# Edits to a minibinder designed against TraR

The target was the conjugal transfer protein TraR from Gammaproteobacteria, possibly a single domain of it.

Target sequence: MNEQLKQQLHLQLQQMLESLLAQIAAQTSDVQVVELDQSRLGRLSRIDALQGQQMELETARRKQHQLQVIEGALLRINSDEYGSCFVCGEDIDLNRLMFDPTVTRCINCS

Starting binder sequence: QKFKKFSKKERKLNKKQFKQYARLLYRVMKTLGVSKKKRKKAIKKLKKASKKGPKVNAKTFLKIVKKLIKANQ

The predicted pose of the binder on its target:
Amino acid sequence: MNEQLKQQLHLQLQQMLESLLAQIAAQTSDVQVVELDQSRLGRLSRIDALQGQQMELETARRKQHQLQVIEGALLRINSDEYGSCFVCGEDIDLNRLMFDPTVTRCINCS
Amino acid sequence: QKFKKFSKKERKLNKKQFKQYARLLYRVMKTLGVSKKKRKKAIKKLKKASKKGPKVNAKTFLKIVKKLIKANQ
Repeated sequence: MNEQLKQQLHLQLQQMLESLLAQIAAQTSDVQVVELDQSRLGRLSRIDALQGQQMELETARRKQHQLQVIEGALLRINSDEYGSCFVCGEDIDLNRLMFDPTVTRCINCS
Repeated sequence: QKFKKFSKKERKLNKKQFKQYARLLYRVMKTLGVSKKKRKKAIKKLKKASKKGPKVNAKTFLKIVKKLIKANQ
């Protein structure tokens, strides 16, 4: 992979990092008091609130994983190993890297 | 809902939230290749600013991150 393309992908990774950190910082900390209201309507509202809270936790886990993936790519971008499949060692298709510079596996090992 | 969630945009971070953002910032600086000396100095400045009231929020964090990324381009 030529150095000009590596520089372009490095800039893209930095932009992805900024965007992800903006998403993480934009997350609101909802302090929710769960009422022990045993009415049928109160119970249904409590279930919806708990489901929403679980979805927010899953979103946060996904963003932490995305952060790890971007960090890993930033640590590799200046090495000779960047753009080689972790599994088979073959070159990763440049179109895949241009779309997602964090990929570590070629299409055949994905 | 009588106990509504509300967004607390631009609210001062509590102590727990501040620690989480500080750890995240330190991790990001390390990934961007910022020296250990500069990383520690930046966290120290952030802690000092947090003691002066509502100057440390999510907006402050984003401003620091943007400056770091720009400086490393």

Every structure and binding outcome described here was computed rather than measured.

## 1. V28L

V28L, compared with the starting design as the first reference, produced looser predicted binding. Binder V28, in helix 1, had rested against target L21, and the variant could not be placed reliably on the target. Leucine is also hydrophobic but reaches further, so it may have crowded a site that suited valine.

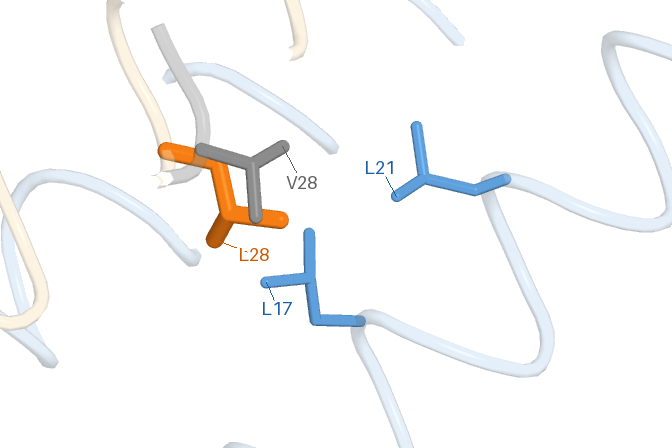
V28L near target L17 and L21, with the old side chain in gray, the new one in orange and target residues in blue. Throughout, dashed lines are the polar contacts of just the one model drawn; the discussion ignores those that don't recur across predictions.

## 2. F3M+V28S

Under F3M+V28S, interaction with the target was predicted to be disfavoured. Binder F3, in the N-terminal loop, had lain against target E35, and V28 against target L21. The variant's position was uncertain. A small, polar serine would cover a leucine poorly, but its effect could not be separated from that of F3M.

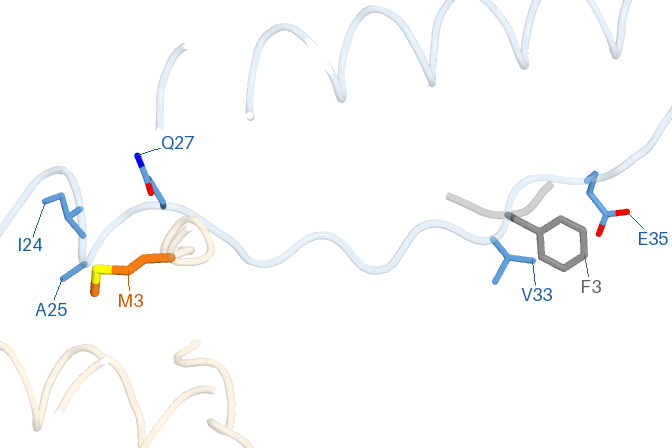
F3M, with the variant laid onto the earlier design's pose, near target I24, A25, Q27, V33 and E35.

## 3. R27I

R27I was judged destabilizing for the modelled complex. Binder R27, in helix 1, had formed a salt bridge with target E71 while lying along it and target L67. No dependable binding mode emerged for the variant. Isoleucine has neither the charge nor the reach of arginine, which probably cost the binder this attachment.

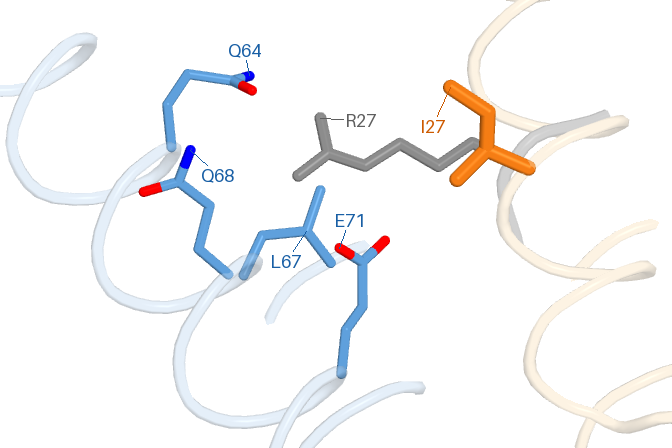
R27I, with the variant laid onto the earlier design's pose, near target Q64, L67, Q68 and E71.

## 4. Q1S+T31Y

Q1S+T31Y appeared to impair predicted binding. Binder Q1, at the N-terminus, had only grazed target S45, whereas T31 in helix 1 had sat against target E71 and L74. The variant's placement was unresolved. A bulky ring may have fitted poorly in threonine's place, although neither edit was tested alone.

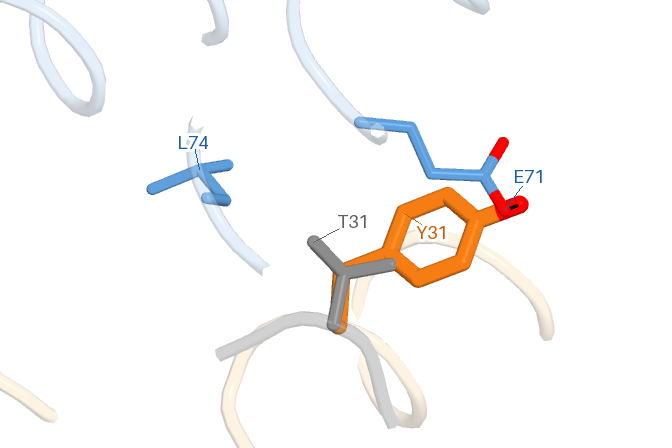
T31Y beside target E71 and L74.

## 5. K66R

After K66R, predicted binding was reduced. Binder K66, in helix 3, had leaned on target E18, and the variant found no well-defined position. Arginine keeps the positive charge that complements glutamate, so the contacts offered no clear explanation.

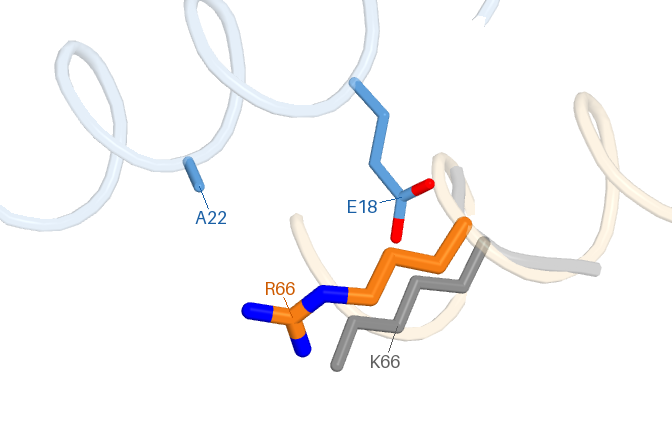
K66R, with the variant laid onto the earlier design's pose, near target E18 and A22.

## 6. K44R+K66R

With K44R+K66R, the binder was expected to bind more loosely than the reference. Binder K44, in helix 2, had made no consistent target contact, while K66 had adjoined target E18. The complex was again poorly defined. K66R alone had also fared worse, so the result said little about K44R.

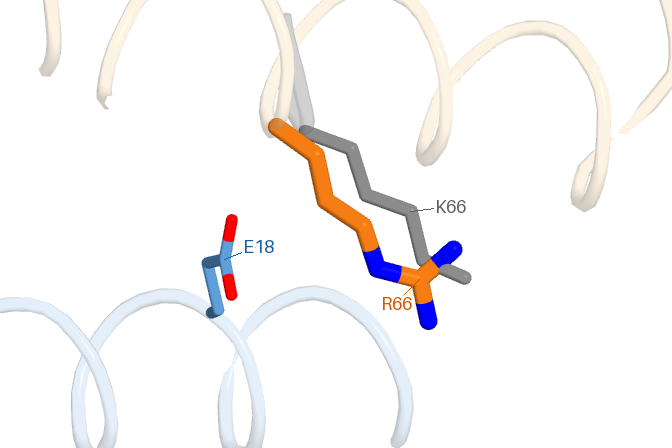
K66R beside target E18.

## 7. F61V

F61V produced looser predicted binding than the reference. Binder F61, in helix 3, had only brushed target L21 and A25, yet the variant could not be placed with confidence. The ring may have supported the binder's own helical packing, and valine, which is smaller and less favourable in helices, might not have done so.

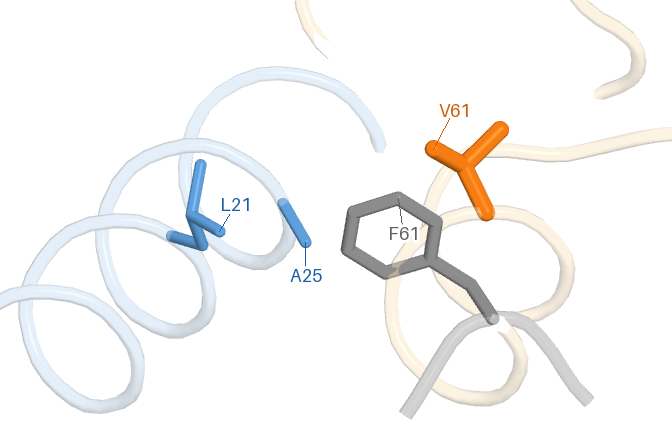
F61V near target L21 and A25.

## 8. F3Y

Under F3Y, the modelled interaction was essentially unaffected. Binder F3 had lain against target E35, whereas Y3 made only glancing contact with target L36. This suggested that the particular contact with E35 mattered little, at least while the loop kept an aromatic residue here. The edit was not retained.

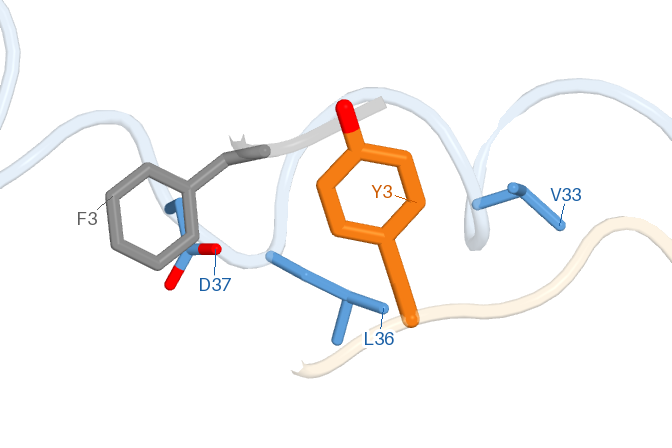
F3Y, with the old binder laid onto the new pose, near target V33, L36 and D37.

## 9. F6L+R27K

The computed verdict on F6L+R27K was destabilizing. Binder F6, in the N-terminal loop, had skimmed target D30, while R27 had contacted target L67 and formed the salt bridge to target E71. The variant had no reliable placement. Lysine preserves charge but lacks arginine's broad hydrogen-bonding group, a possible cause that this pair could not isolate. The starting design remained the reference.

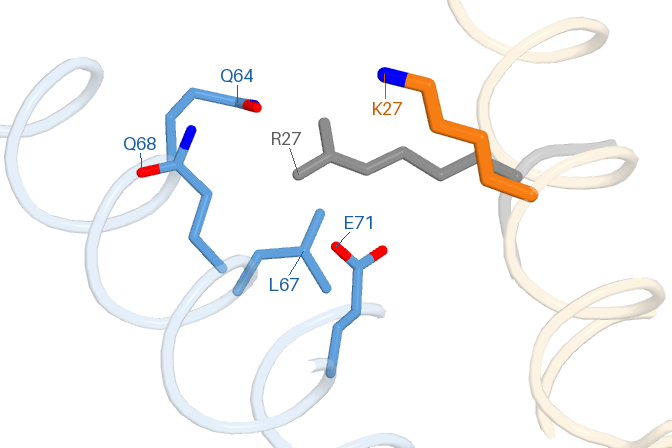
R27K, with the variant laid onto the earlier design's pose, near target Q64, L67, Q68 and E71.

## 10. Y21L

Y21L appeared to improve predicted binding greatly. Binder Y21, in helix 1, had rested on target A25 and hydrogen-bonded to its backbone. The leucine gave up that bond but fitted against target A25 and T28. Elsewhere, binder L24 gained contact with target I24, and binder I69 with target L17.

The smaller side chain plausibly let the helices settle closer to this largely nonpolar surface, outweighing the lost hydrogen bond. Y21L was carried forward as the new reference.

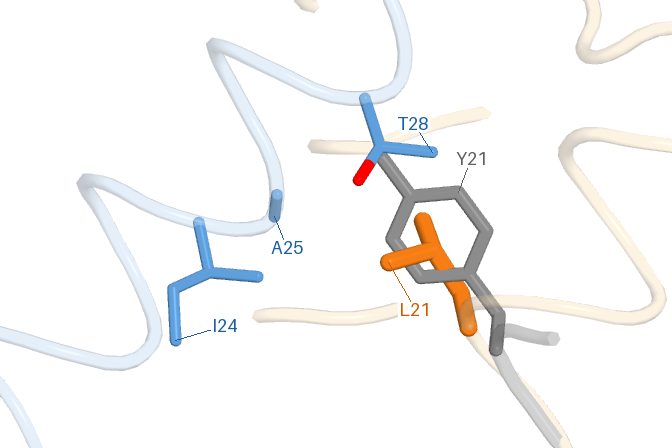
Y21L near target I24, A25 and T28.

## 11. P54R+L62M

After P54R+L62M, predicted binding was improved. Binder position 54, in a loop, had no consistent target contact as either proline or arginine. In helix 3, binder L62 had covered target A22 and A25, and M62 kept both while also reaching target L21. Binder Q17 gained contact with target S29, and binder I69 lost its contact with target L17.

Flexible methionine may have followed the hydrophobic surface better, but an indirect contribution from P54R could not be excluded. Both edits joined Y21L in the reference.

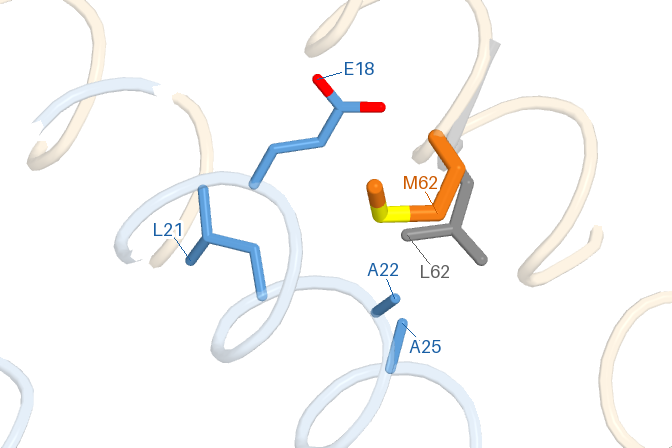
L62M near target E18, L21, A22 and A25.

## 12. A58E

With A58E, the binder was expected to be on par with the reference. Binder A58, in helix 3, had touched target A25. E58 kept that contact and extended to target A26, while binder I69 regained target L17. The position seemed to have room for a longer, charged side chain, but the added contacts brought no evident benefit, and the edit was not kept.

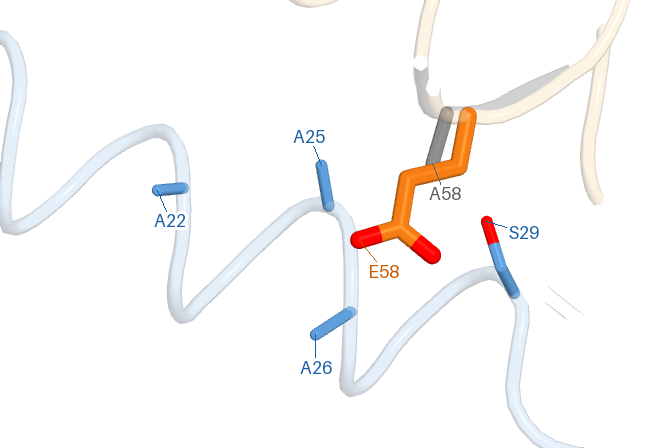
A58E near target A22, A25, A26 and S29.

## 13. R27K

R27K produced far looser predicted binding than the reference. Binder R27 had hydrogen-bonded to target Q64, lain along target L67 and E71, and formed the salt bridge with E71. K27 retained only a marginal contact with E71. Binder Q17 also lost its contact and hydrogen bond with target S29, and binder N72 its backbone hydrogen bond to target Q14.

Positive charge alone was evidently insufficient. Together with R27I, this suggested that the site depended on arginine's length and its guanidinium group, which can engage several partners at once.

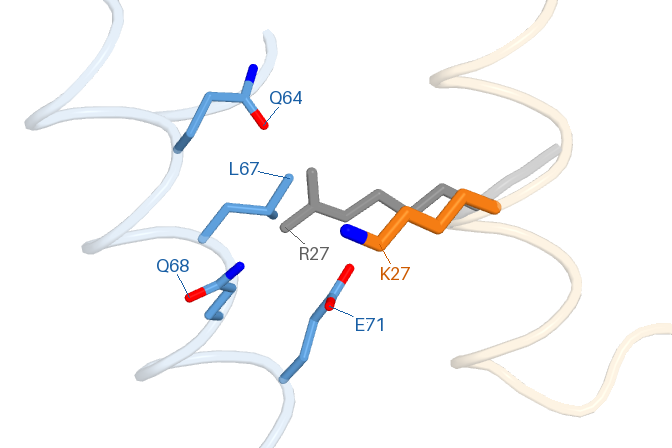
R27K near target Q64, L67, Q68 and E71.

## 14. L21I+V28A

Under L21I+V28A, the predicted interaction was strongly disfavoured. Binder L21 had fitted against target A25 and T28, and binder V28 against target L21. The variant's binding mode could not be established. Isoleucine branches closer to the backbone than leucine, and alanine offers less hydrophobic surface than valine, so either edit or both could have disturbed the fit of helix 1.

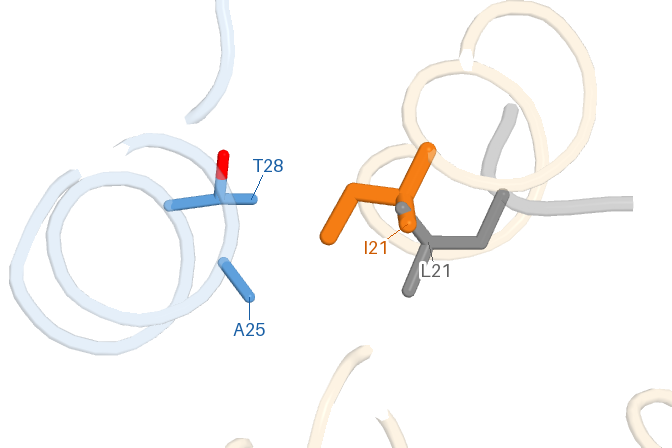
L21I beside target A25 and T28.

## 15. K66R

K66R, now made on the Y21L+P54R+L62M reference, was judged neutral for predicted binding. Like binder K66, R66 lay against target E18, and it added a salt bridge to that residue. However, binder N72 lost its backbone hydrogen bond to target Q14.

The contacts did not show why the same edit had been harmful in the starting design, though the stronger modelled interface may have been more tolerant. Arginine gave no advantage in either setting, and lysine was retained.

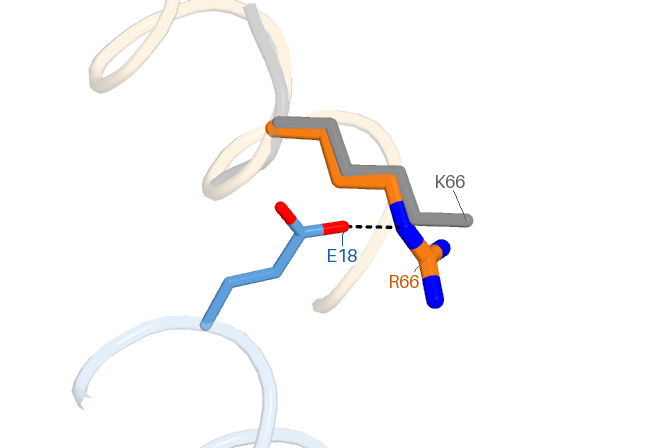
K66R next to target E18.

## 16. V65F

V65F appeared to impair predicted binding severely. Binder V65, in helix 3, had contacted target L21. F65 did too, but the binder shifted on the target. Binder V28 and L32 picked up target L17, and binder T31 reached target L75. Meanwhile, binder Q17 lost its contact and hydrogen bond with target S29, and binder I69 left target Q14.

The ring was probably too large for the space beside target L21, displacing the binder into an arrangement whose new contacts did not compensate.

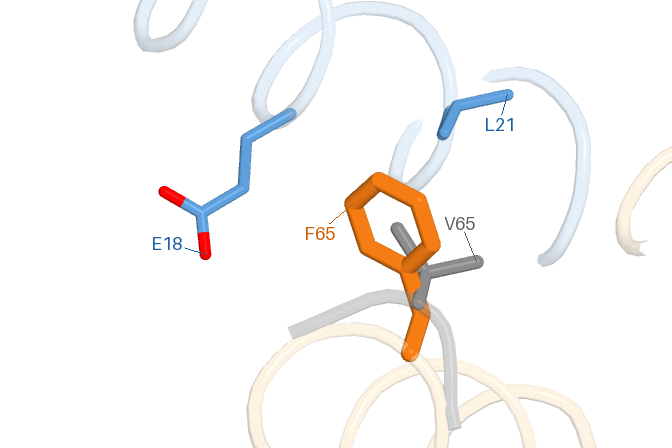
V65F near target E18 and L21.

## 17. I69P

After I69P, predicted binding was greatly reduced. Binder I69, in helix 3, had spanned target Q14 and E18, whereas P69 only grazed Q14. The binder moved, bringing its V28 to target L17 and its T31 to target L75. Binder Q17 lost its contact and hydrogen bond with target S29, and binder Q20 parted from target T28.

Proline cannot donate a backbone hydrogen bond, so it probably distorted the helix as well as removing much of the side-chain contact.

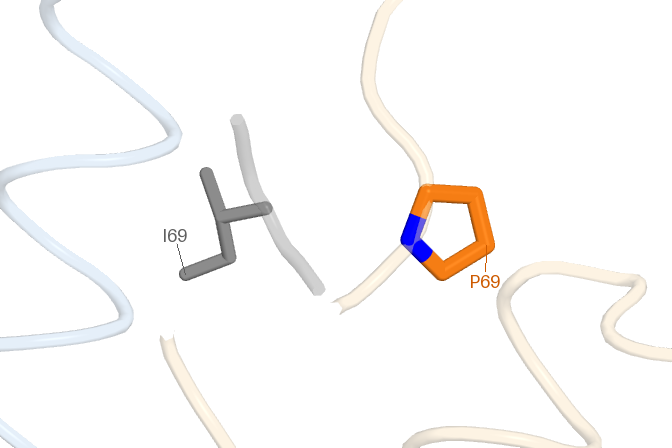
I69P, with the old binder laid onto the new pose and no target residue close enough to be drawn.

## 18. K9F+T31Y

With K9F+T31Y, the binder was expected to bind more loosely than the reference. Binder K9, in the N-terminal loop, had scarcely reached target S29, whereas F9 lay against target A22 and A26. Binder T31 had contacted target E71 and L74 and hydrogen-bonded to E71. Y31 stayed against E71 but lost the bond and exchanged L74 for target L75. Binder Q17 also lost its packing against target S29.

Both variants containing T31Y fared worse, consistent with a preference for a small hydroxyl-bearing residue here, although neither isolated the edit.

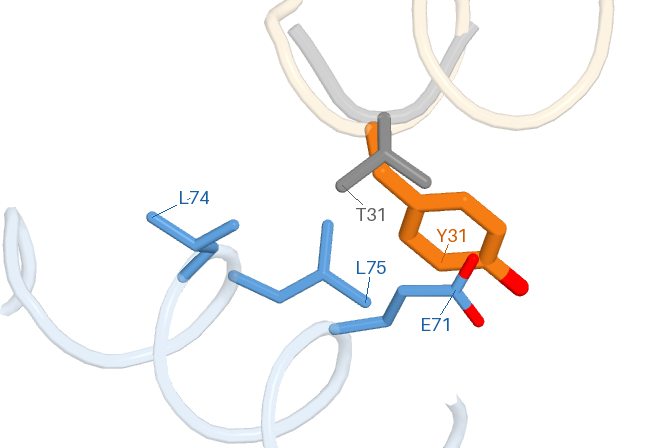
T31Y near target E71, L74 and L75.

## The final design

The best design was Y21L+P54R+L62M, from variant 11. It was predicted to bind far better than the starting design, with a confidently modelled interface.

Final binder sequence: QKFKKFSKKERKLNKKQFKQLARLLYRVMKTLGVSKKKRKKAIKKLKKASKKGRKVNAKTFMKIVKKLIKANQ

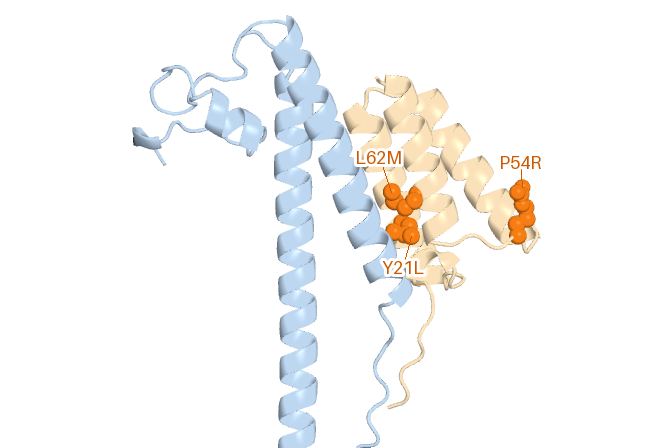
The whole final complex, with the target in pale blue, the binder in pale orange and side chains that differ from the start as orange spheres.

## What the predictions favoured against TraR

The predictions favoured a close hydrophobic fit of binder helices 1 and 3 over target L21, A22, I24, A25 and T28. Leucine at binder position 21 gave the clearest gain, despite replacing a hydrogen-bonding tyrosine. Valine suited binder positions 28 and 65, both against target L21, and binder L24 lay alongside. Phenylalanine was preferred to valine at binder position 61. Methionine at binder position 62 was favoured, though only tested together with P54R.

Around this patch, the models favoured arginine at binder position 27, engaging target Q64, L67 and E71, and probably threonine at position 31, hydrogen-bonded to target E71. Binder I69 covered target Q14 and E18, and binder K66 served at least as well as arginine beside E18. Hydrogen bonds from binder Q17 to the backbone of target T28 and S29, and from the backbone of binder N72 to target Q14, secured the edges, although neither binder residue was edited.

The predictions argued against larger side chains at binder positions 28 and 65, lysine or isoleucine at 27, and proline at 69. With less certainty, because these edits came in pairs, they also discouraged shrinking V28 or placing tyrosine at 31. Additional contacts were not enough in themselves, and the favoured design was one whose side chains matched the available space while its polar attachments stayed intact.